# Side-chain replacements in a minibinder

The target was the nucleotide modification associated domain-containing protein.

Target sequence: MKTIKESSKYKKGDLYKGSKDKAIAYIEEHYPETAKEFQQIQFEQWHTFCKKQMDYGPSNISMGTSLVSEDEKRLSLVGLIVRINDKIQRLMNLIVKHNREAQNEPTIDAFKDLSVYGIIAQIVQNGKWGK

Starting minibinder sequence: MRVRLELLEVLDSEETDNPYILGKKRYHVHVEETGEDFYLDIAIVIYDGPNLIAVLLLMGEDGWIASDLMLPADIDDPEEAARRILEKFARARQ

Modelled complex:
């Protein structure tokens, strides 16, 4: 049975050597405003995260535990999921149902929190929260 | 620590929009000694099969500042539950 040969356009080494920069270069070339805005948002989220964690410490996720055991991690993620559900409920009310009360909570803040919560969940799963 | 609680909102199992969150209550919490104000959410959650836990979320002026977990029986007295999470938060800040 013959092995299917790769096309001459794509060499095996080319994909490996270029994949890290090639995808970035493609997005920056074809979608420059999206690429810039994505990085701007990431920087602002990192800065806001740092300021809030400096002020409050890790207690919103860590309940005074080291988060070493899988049970501790799982329970902290349950608390995070309840908080995520609150954000989703607010977005459902404001965007999907179009219920605007005289409230001071814009939809952008809910999306900001949700995006960071996904990162926090990964840090917890990797055992790096509060360390 | 002396706290005063005011129940602000009750969501039943249909209103949470999540079948694993059986209900949630939101309290305003006033701490007499410091004059500080917080919001405390207590959610009853289905966890690890058929089990229930109480998830406590403490919100300060700038958002979510602490969490705790309790058995449902431990939240029969929400003032005591509020004291416990506030004590944990105070210790974490030291």
């Amino acid at each position: 049975m013959k092995t299917i040969k790769e096309s001459s356009k794509y060499k095996k080494g080319d994909l490996y050597k270029g994949s890290k920069d090639k995808a970035i270069a493609y997005i920056e070339e074809h979608y420059p405003e999206t690429a810039k805005e994505f990085q701007q948002i990431q920087f602002e989220q990192w800065h806001t995260f740092c300021k809030k964690q400096m002020d409050y410490g890790p207690s919103n996720i860590s309940m005074g535990t080291s988060l070493v055991s899988e049970d501790e991690k799982r329970l902290s993620l349950v608390g995070l999921i309840v908080r995520i559900n609150d954000k989703i409920q607010r977005l459902m009310n404001l965007i999907v149902k179009h219920n605007r009360e005289a409230q001071n909570e814009p939809t952008i803040d809910a999306f900001k929190d949700l995006s960071v919560y996904g990162i926090i969940a990964q840090i917890v799963q990797n055992g790096k929260w509060g360390k | 620590m002396r706290v005063r609680l005011e129940l602000l909102e009750v969501l039943d199992s249909e209103e949470t929009d999540n079948p694993y969150i059986l209900g949630k209550k939101r309290y305003h919490v006033h701490v007499e000694e410091t004059g500080e104000d917080f919001y405390l959410d207590i959610a009853i959650v289905i966890y690890d099969g058929p089990n229930l836990i109480a998830v406590l979320l403490l919100m300060g002026e700038d958002g979510w500042i602490a969490s705790d977990l309790m058995l449902p029986a431990d939240i029969d007295d929400p003032e005591e539950a509020a004291r416990r999470i506030l004590e944990k938060f105070a210790r974490a800040r030291q």

All structures here were modeled, so every effect on binding is a prediction rather than a measurement.

1. The first variant had threonine in place of Ser67, on the binder's fifth strand, and computed binding went down. The serine had hydrogen-bonded to the backbone of target Ser59 and Asn60 and rested against target Met63. Threonine's extra methyl group may have crowded this arrangement, but the variant could not be placed reliably on the target. The starting design remained the parent, the best design so far and the basis for the next variant.

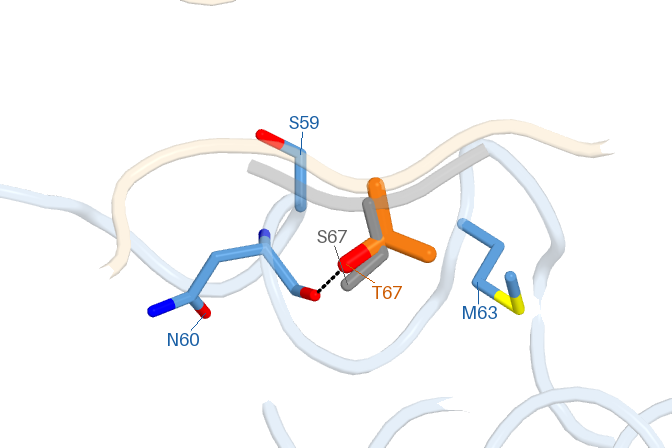
Threonine in place of Ser67 near target Ser59, Asn60 and Met63, with the old side chain gray, the new one orange and the target's residues blue. The close-ups each come from a single predicted structure, whose polar contacts are dashed; the text counts only contacts that most of the models share.

2. Tryptophan in place of Phe89, in the binder's helix, was computed to be strongly unfavorable. The phenylalanine had only grazed target Ser59, so its contacts did not explain so large a loss. The variant yielded no dependable model of the complex, and one possibility is that the larger ring disturbed the binder's own packing.

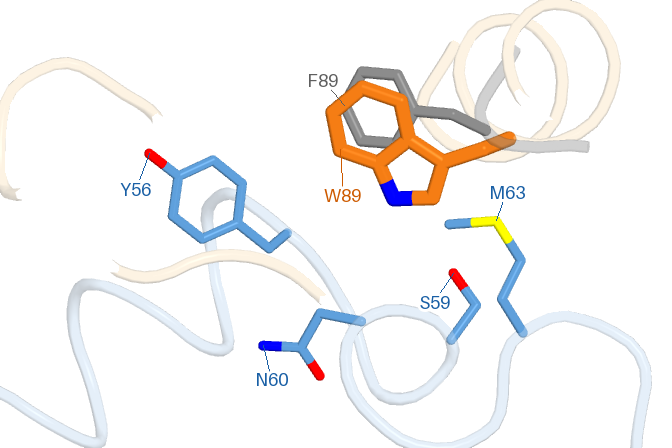
Tryptophan in place of Phe89, with target Tyr56, Ser59, Asn60 and Met63.

3. With isoleucine in place of Leu69, on the fifth strand, computed binding went down. Leucine had lain against the hydrophobic side chains of target Met63 and Leu75. Isoleucine has the same size and similar chemistry, which suggests that shape mattered, although the modeled complex was too uncertain to show how.

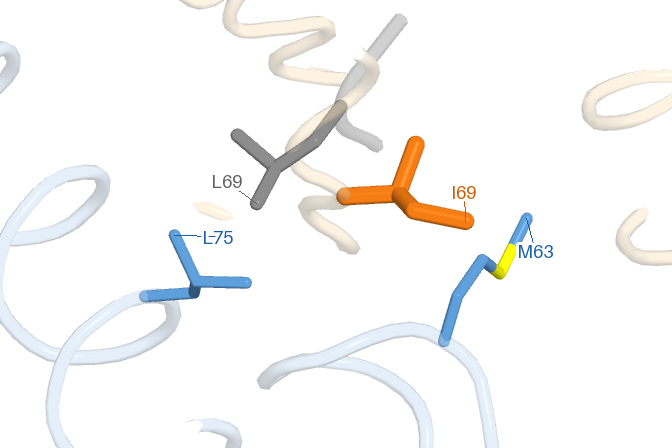
Isoleucine in place of Leu69, beside target Met63 and Leu75.

4. Phenylalanine in place of Ile21, in a binder loop, was computed to be unfavorable. The isoleucine had fitted against Val82 and Asn85, about a turn apart on a target helix. A broad, rigid ring may have suited that surface less well, but there was no trustworthy placement of the variant to confirm it.

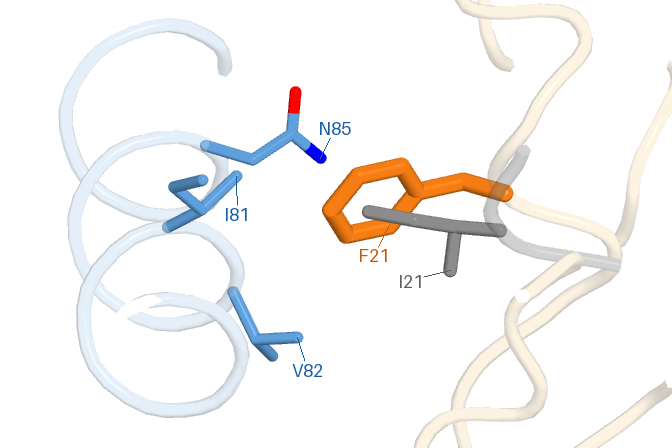
Phenylalanine in place of Ile21, with target Ile81, Val82 and Asn85.

5. The next variant carried valine in place of Leu69, and computed binding went up. Valine kept the contact with target Leu75 and gave up the one with Met63. Elsewhere, the backbones of binder Asp62 and Ile65 gained hydrogen bonds to target Tyr56 and Asn60, respectively, while binder Met59 lost contact with target Arg83. Since the similarly branched isoleucine had been unfavorable, valine's smaller size may have been what let the neighboring segment settle differently. This variant became the parent.

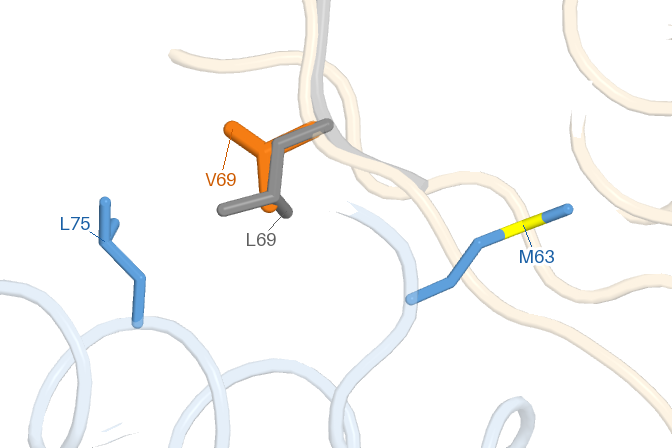
Valine in place of Leu69, beside target Met63 and Leu75.

6. With methionine in place of Asp68, also on the fifth strand, computed binding went up sharply. Aspartate had made no lasting contact with the target, whereas methionine reached target Ile61, Met63 and Gly79. A glycine leaves room on the surface of a helix, and a flexible, nonpolar side chain probably filled that space much better than a short, charged one could. Binder Arg26 also gained a salt bridge to target Asp86, and binder Leu57 and Met59 picked up contacts with target Gly79 and Arg83, respectively. In exchange, binder Trp64 left target Asn60 and Ile61, and binder Asp62 lost its backbone bond to target Tyr56. Met68 was carried forward with Val69.

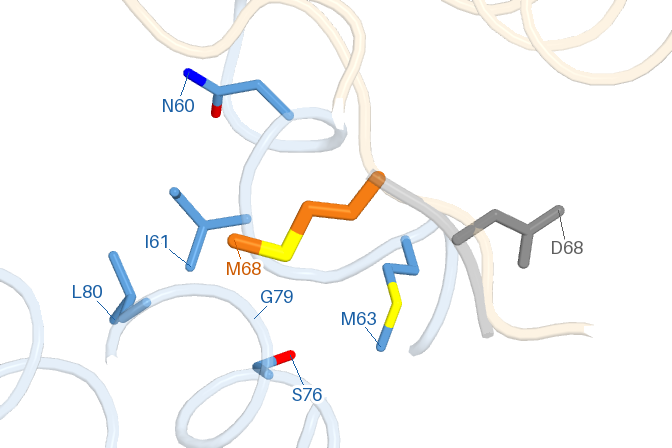
Methionine in place of Asp68, among target Asn60, Ile61, Met63, Ser76, Gly79 and Leu80.

7. Tyrosine in place of Met70, further along the same strand, was computed to be unfavorable. Like methionine, it touched target Met63 and Leu75, and it added hydrogen bonds to the backbone of target Leu75 and Gly79. The contacts alone did not explain the decline. Backbone groups in a helix usually have partners already, so the new bonds may have offered little in return for accommodating a stiff ring.

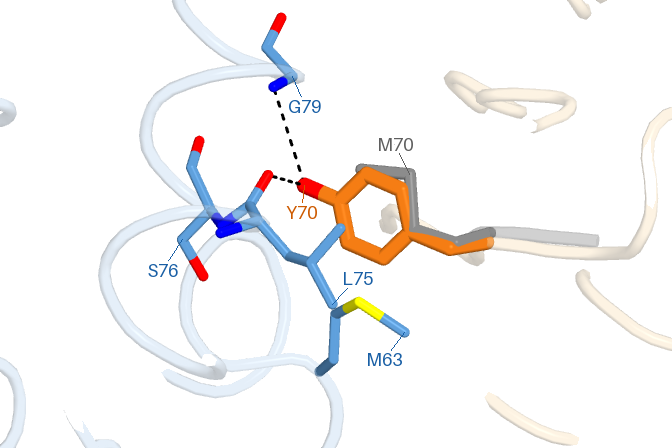
Tyrosine in place of Met70, with target Met63, Leu75, Ser76 and Gly79.

8. Glycine in place of Ala66, on the fifth strand, sent computed binding far down. Alanine had sat against target Tyr56, but glycine merely brushed target Asn60, and the binder shifted on the target. Removing the methyl group probably cost both a small hydrophobic support and some backbone stiffness.

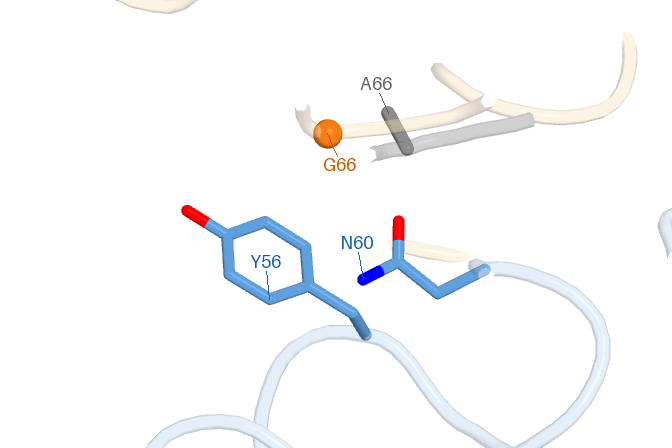
Glycine in place of Ala66, near target Tyr56 and Asn60.

9. One variant combined asparagine in place of Thr16 in a loop, methionine in place of Leu57 on the fourth strand, and threonine in place of Lys88 in the helix. Computed binding went down. Position 16 lost its backbone hydrogen bonds to target Asn85 and Gln89, and position 88 lost its packing and hydrogen bond with target Met63. Met57 still met target Gly79 and Arg83, but neither it nor binder Ile21 held on to target Val82. Any of these losses could have contributed.

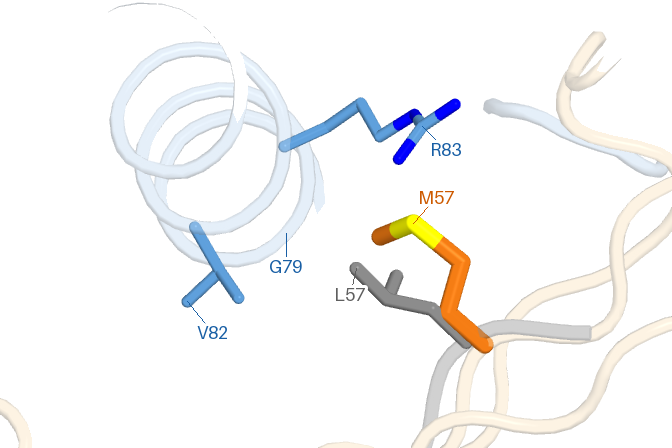
Methionine in place of Leu57, with target Gly79, Val82 and Arg83.

10. Tyrosine in place of Met68 was computed to be highly unfavorable. The ring retained contact with target Met63 but not with Ile61 or Gly79. Binder Glu15 and Asp17 also lost their hydrogen bonds to target Gln89, and binder Ile65 stopped packing against target Asn60. Taken with the earlier aspartate, this suggested that the site favored a slender, flexible hydrophobic chain and that bulk alone was not enough.

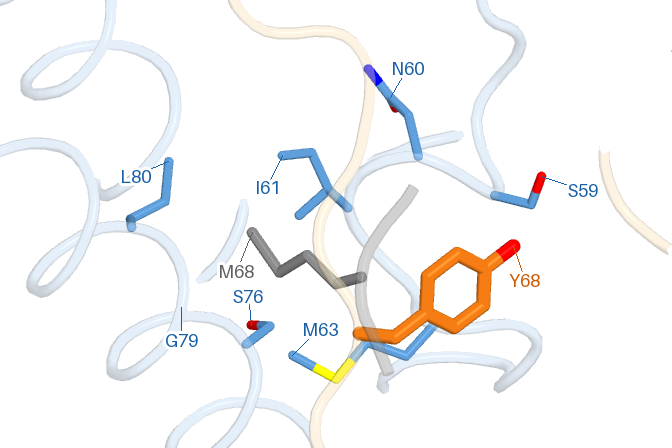
Tyrosine in place of Met68, among target residues including Ile61, Met63, Ser76 and Gly79.

11. With alanine in place of Tyr47, on the third strand, computed binding went down. Tyrosine had covered Arg74, Leu75 and Val78 on a target helix, while alanine scarcely reached Arg74. A new salt bridge between binder Asp17 and target Lys97 apparently did not make up for the surface left uncovered.

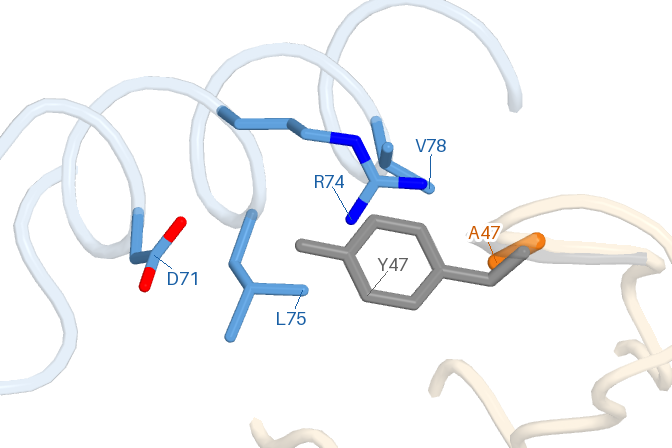
Alanine in place of Tyr47, with target Asp71, Arg74, Leu75 and Val78.

12. Serine in place of Ala66 was computed to be unfavorable. It preserved the contact with target Tyr56, although binder Asp17 lost its hydrogen bond to target Gln89. A hydroxyl group is costly to bury without a partner, which may account for the result. The glycine and serine variants together pointed to a preference for a small, nonpolar side chain here.

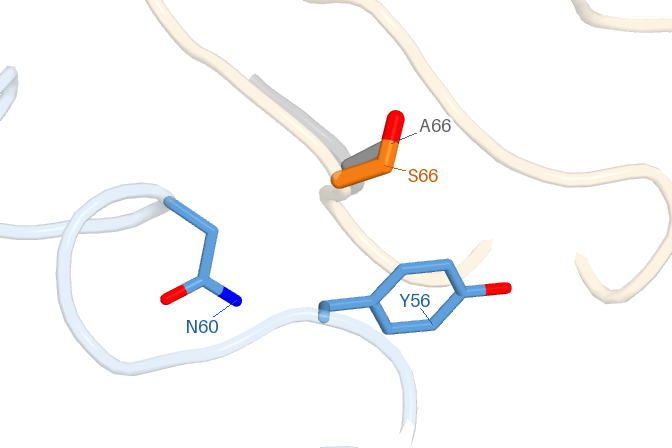
Serine in place of Ala66, near target Tyr56 and Asn60.

13. Threonine in place of Ile21 and glycine in place of Asp48, both in loops, came together with isoleucine in place of Lys88 in the helix. Computed binding went down steeply. In the parent, Ile21 had touched target Val82 and Asn85, Asp48 had formed a salt bridge with target Arg74, and Lys88 had engaged target Met63. The variant's position on the target was uncertain, and the loss could not be assigned to any one replacement.

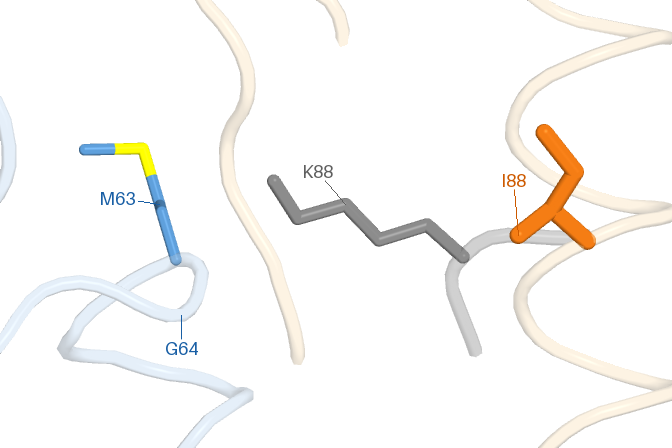
Isoleucine in place of Lys88 near target Met63 and Gly64, with the variant overlaid on the parent's pose.

14. Asparagine in place of Leu57, on the fourth strand, was computed to be very unfavorable. Leucine had spanned target Gly79, Val82 and Arg83, and asparagine kept only Arg83. Binder Thr16, Asp17 and Ile21 also lost contacts, despite gains by binder Val55, Asp62 and Trp64. The two side chains are not far apart in size, so a polar amide on a largely nonpolar patch was the likely problem.

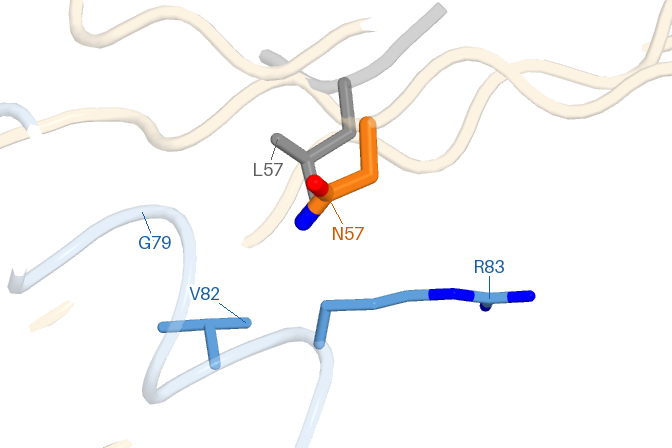
Asparagine in place of Leu57, with target Gly79, Val82 and Arg83.

15. Leucine in place of Ile53, on the same strand, left computed binding essentially unchanged. Both side chains made only glancing contact with target Leu75, so the difference in shape probably had little to act on. The parent was retained.

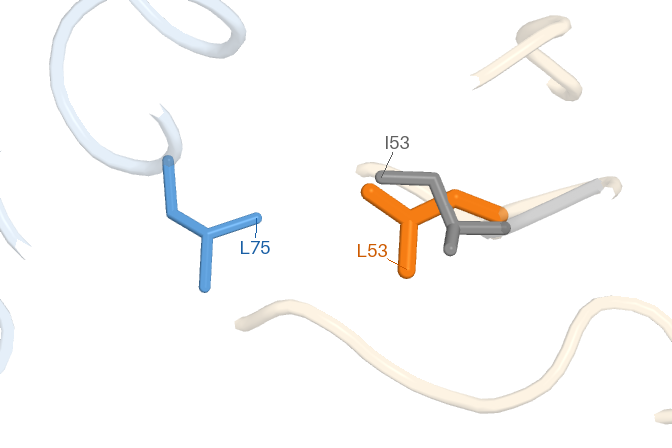
Leucine in place of Ile53, near target Leu75.

16. With alanine in place of Tyr47, valine in place of Leu57 and alanine in place of Val69, all on strands, computed binding went far down. Ala47 again gave up the packing on target Arg74, Leu75 and Val78, and Val57 only skimmed target Gly79, Val82 and Arg83. Position 69 had marginal contact with target Met63 both before and after. The drop exceeded that for Ala47 alone, suggesting that shortening one or both of the other side chains added to the cost.

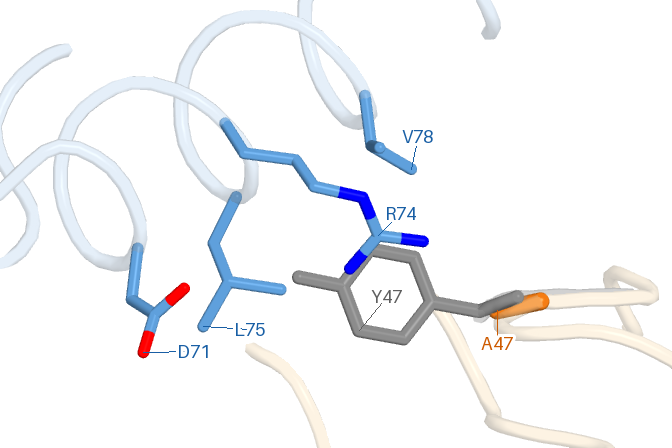
Alanine in place of Tyr47 in the combined variant, with target Asp71, Arg74, Leu75 and Val78.

17. Glycine in place of Asp17 and aspartate in place of Gly60, both in loops, came together with lysine in place of Ser67 on the fifth strand. Computed binding went up. Where Gly60 had hardly met target Tyr56, Asp60 lay against it, hydrogen-bonded to it and formed a salt bridge with target Lys52. Position 67 only brushed target Asn60, whether as serine or as lysine. The backbones of binder Gly63 and Met68 gained hydrogen bonds to target Tyr117 and Asn60, respectively, while binder positions 15 to 17 lost theirs to target Gln89 and binder Asn18 lost its bond to target Asn85. Asp60 was a plausible source of the gain, but no variant tested it alone. All three replacements passed into the new parent.

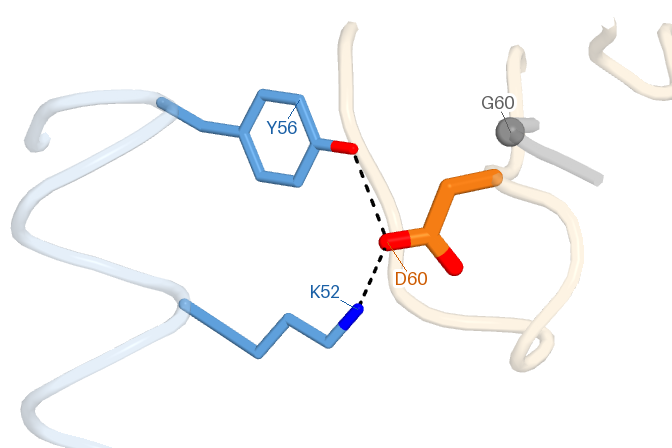
Aspartate in place of Gly60, with target Lys52 and Tyr56.

18. Tyrosine in place of Gly63, in a binder loop, was computed to be about neutral. It kept the backbone hydrogen bonds to target Arg83 and Tyr117, bonded to the backbone of target Asn104, and leaned on target Glu105 and Pro106. Binder Glu9 and Arg26 gained salt bridges to target Arg90 and Glu105, respectively, but binder Lys24 came close to the like charge of Arg90. That repulsion may have offset some of the gains, though the contacts gave no full explanation. The replacement was not kept.

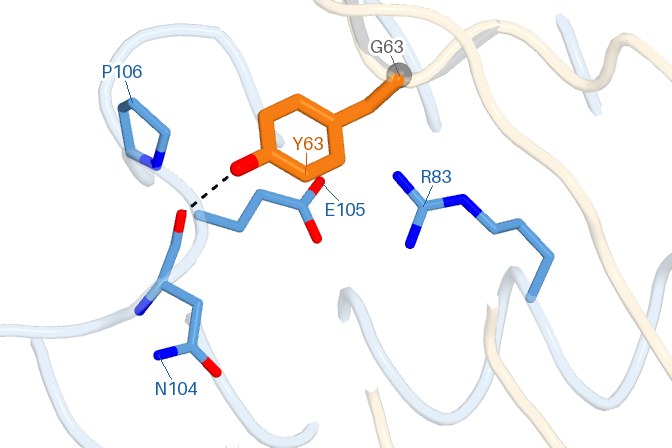
Tyrosine in place of Gly63, with target Arg83, Asn104, Glu105 and Pro106.

The best design overall was variant 17, whose computed binding was far above that of the start and whose interface was modeled with confidence. It carried Gly17, Asp60, Lys67, Met68 and Val69.

Final sequence: MRVRLELLEVLDSEETGNPYILGKKRYHVHVEETGEDFYLDIAIVIYDGPNLIAVLLLMDEDGWIAKMVMLPADIDDPEEAARRILEKFARARQ

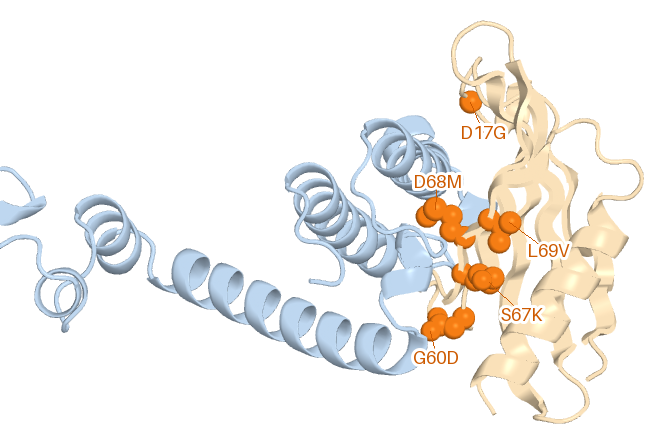
The whole final complex, with the target pale blue, the binder pale orange and the side chains that differ from the start as orange spheres.

Against this target, the predictions favored well-fitted hydrophobic coverage of the helical surface from Arg74 to Asn85 and of nearby Ile61 and Met63. The clearest preferences in the binder were for a flexible methionine at 68, reaching toward target Gly79, a leucine at 57, spanning target Gly79, Val82 and Arg83, and a large side chain such as tyrosine at 47. Binder Ile21 and Met70 extended that coverage, and valine was preferred to leucine or isoleucine at 69.

Around target Lys52 and Tyr56, the predictions favored a small, nonpolar alanine at binder position 66. In the final model, binder Trp64 and Phe89 supplied aromatic packing there, and binder Asp60 and Asp62 paired with the lysine, although the separate value of those acidic groups was untested. Binder Ile65 lay against target Ile61, Arg83 and Tyr117, binder Lys24 and Arg26 paired with target Asp86, and binder Arg93 paired with target Asp55.

The binder changes to avoid, by these predictions, were bulkier aromatic side chains at 21, 68, 70 and 89, polar ones at 57 and 66, aspartate at 68, and trimming away the side chain at 47 or 66. Added contacts did not by themselves raise computed binding, which appeared to depend more on matching each side chain's shape and polarity to the target surface beneath it.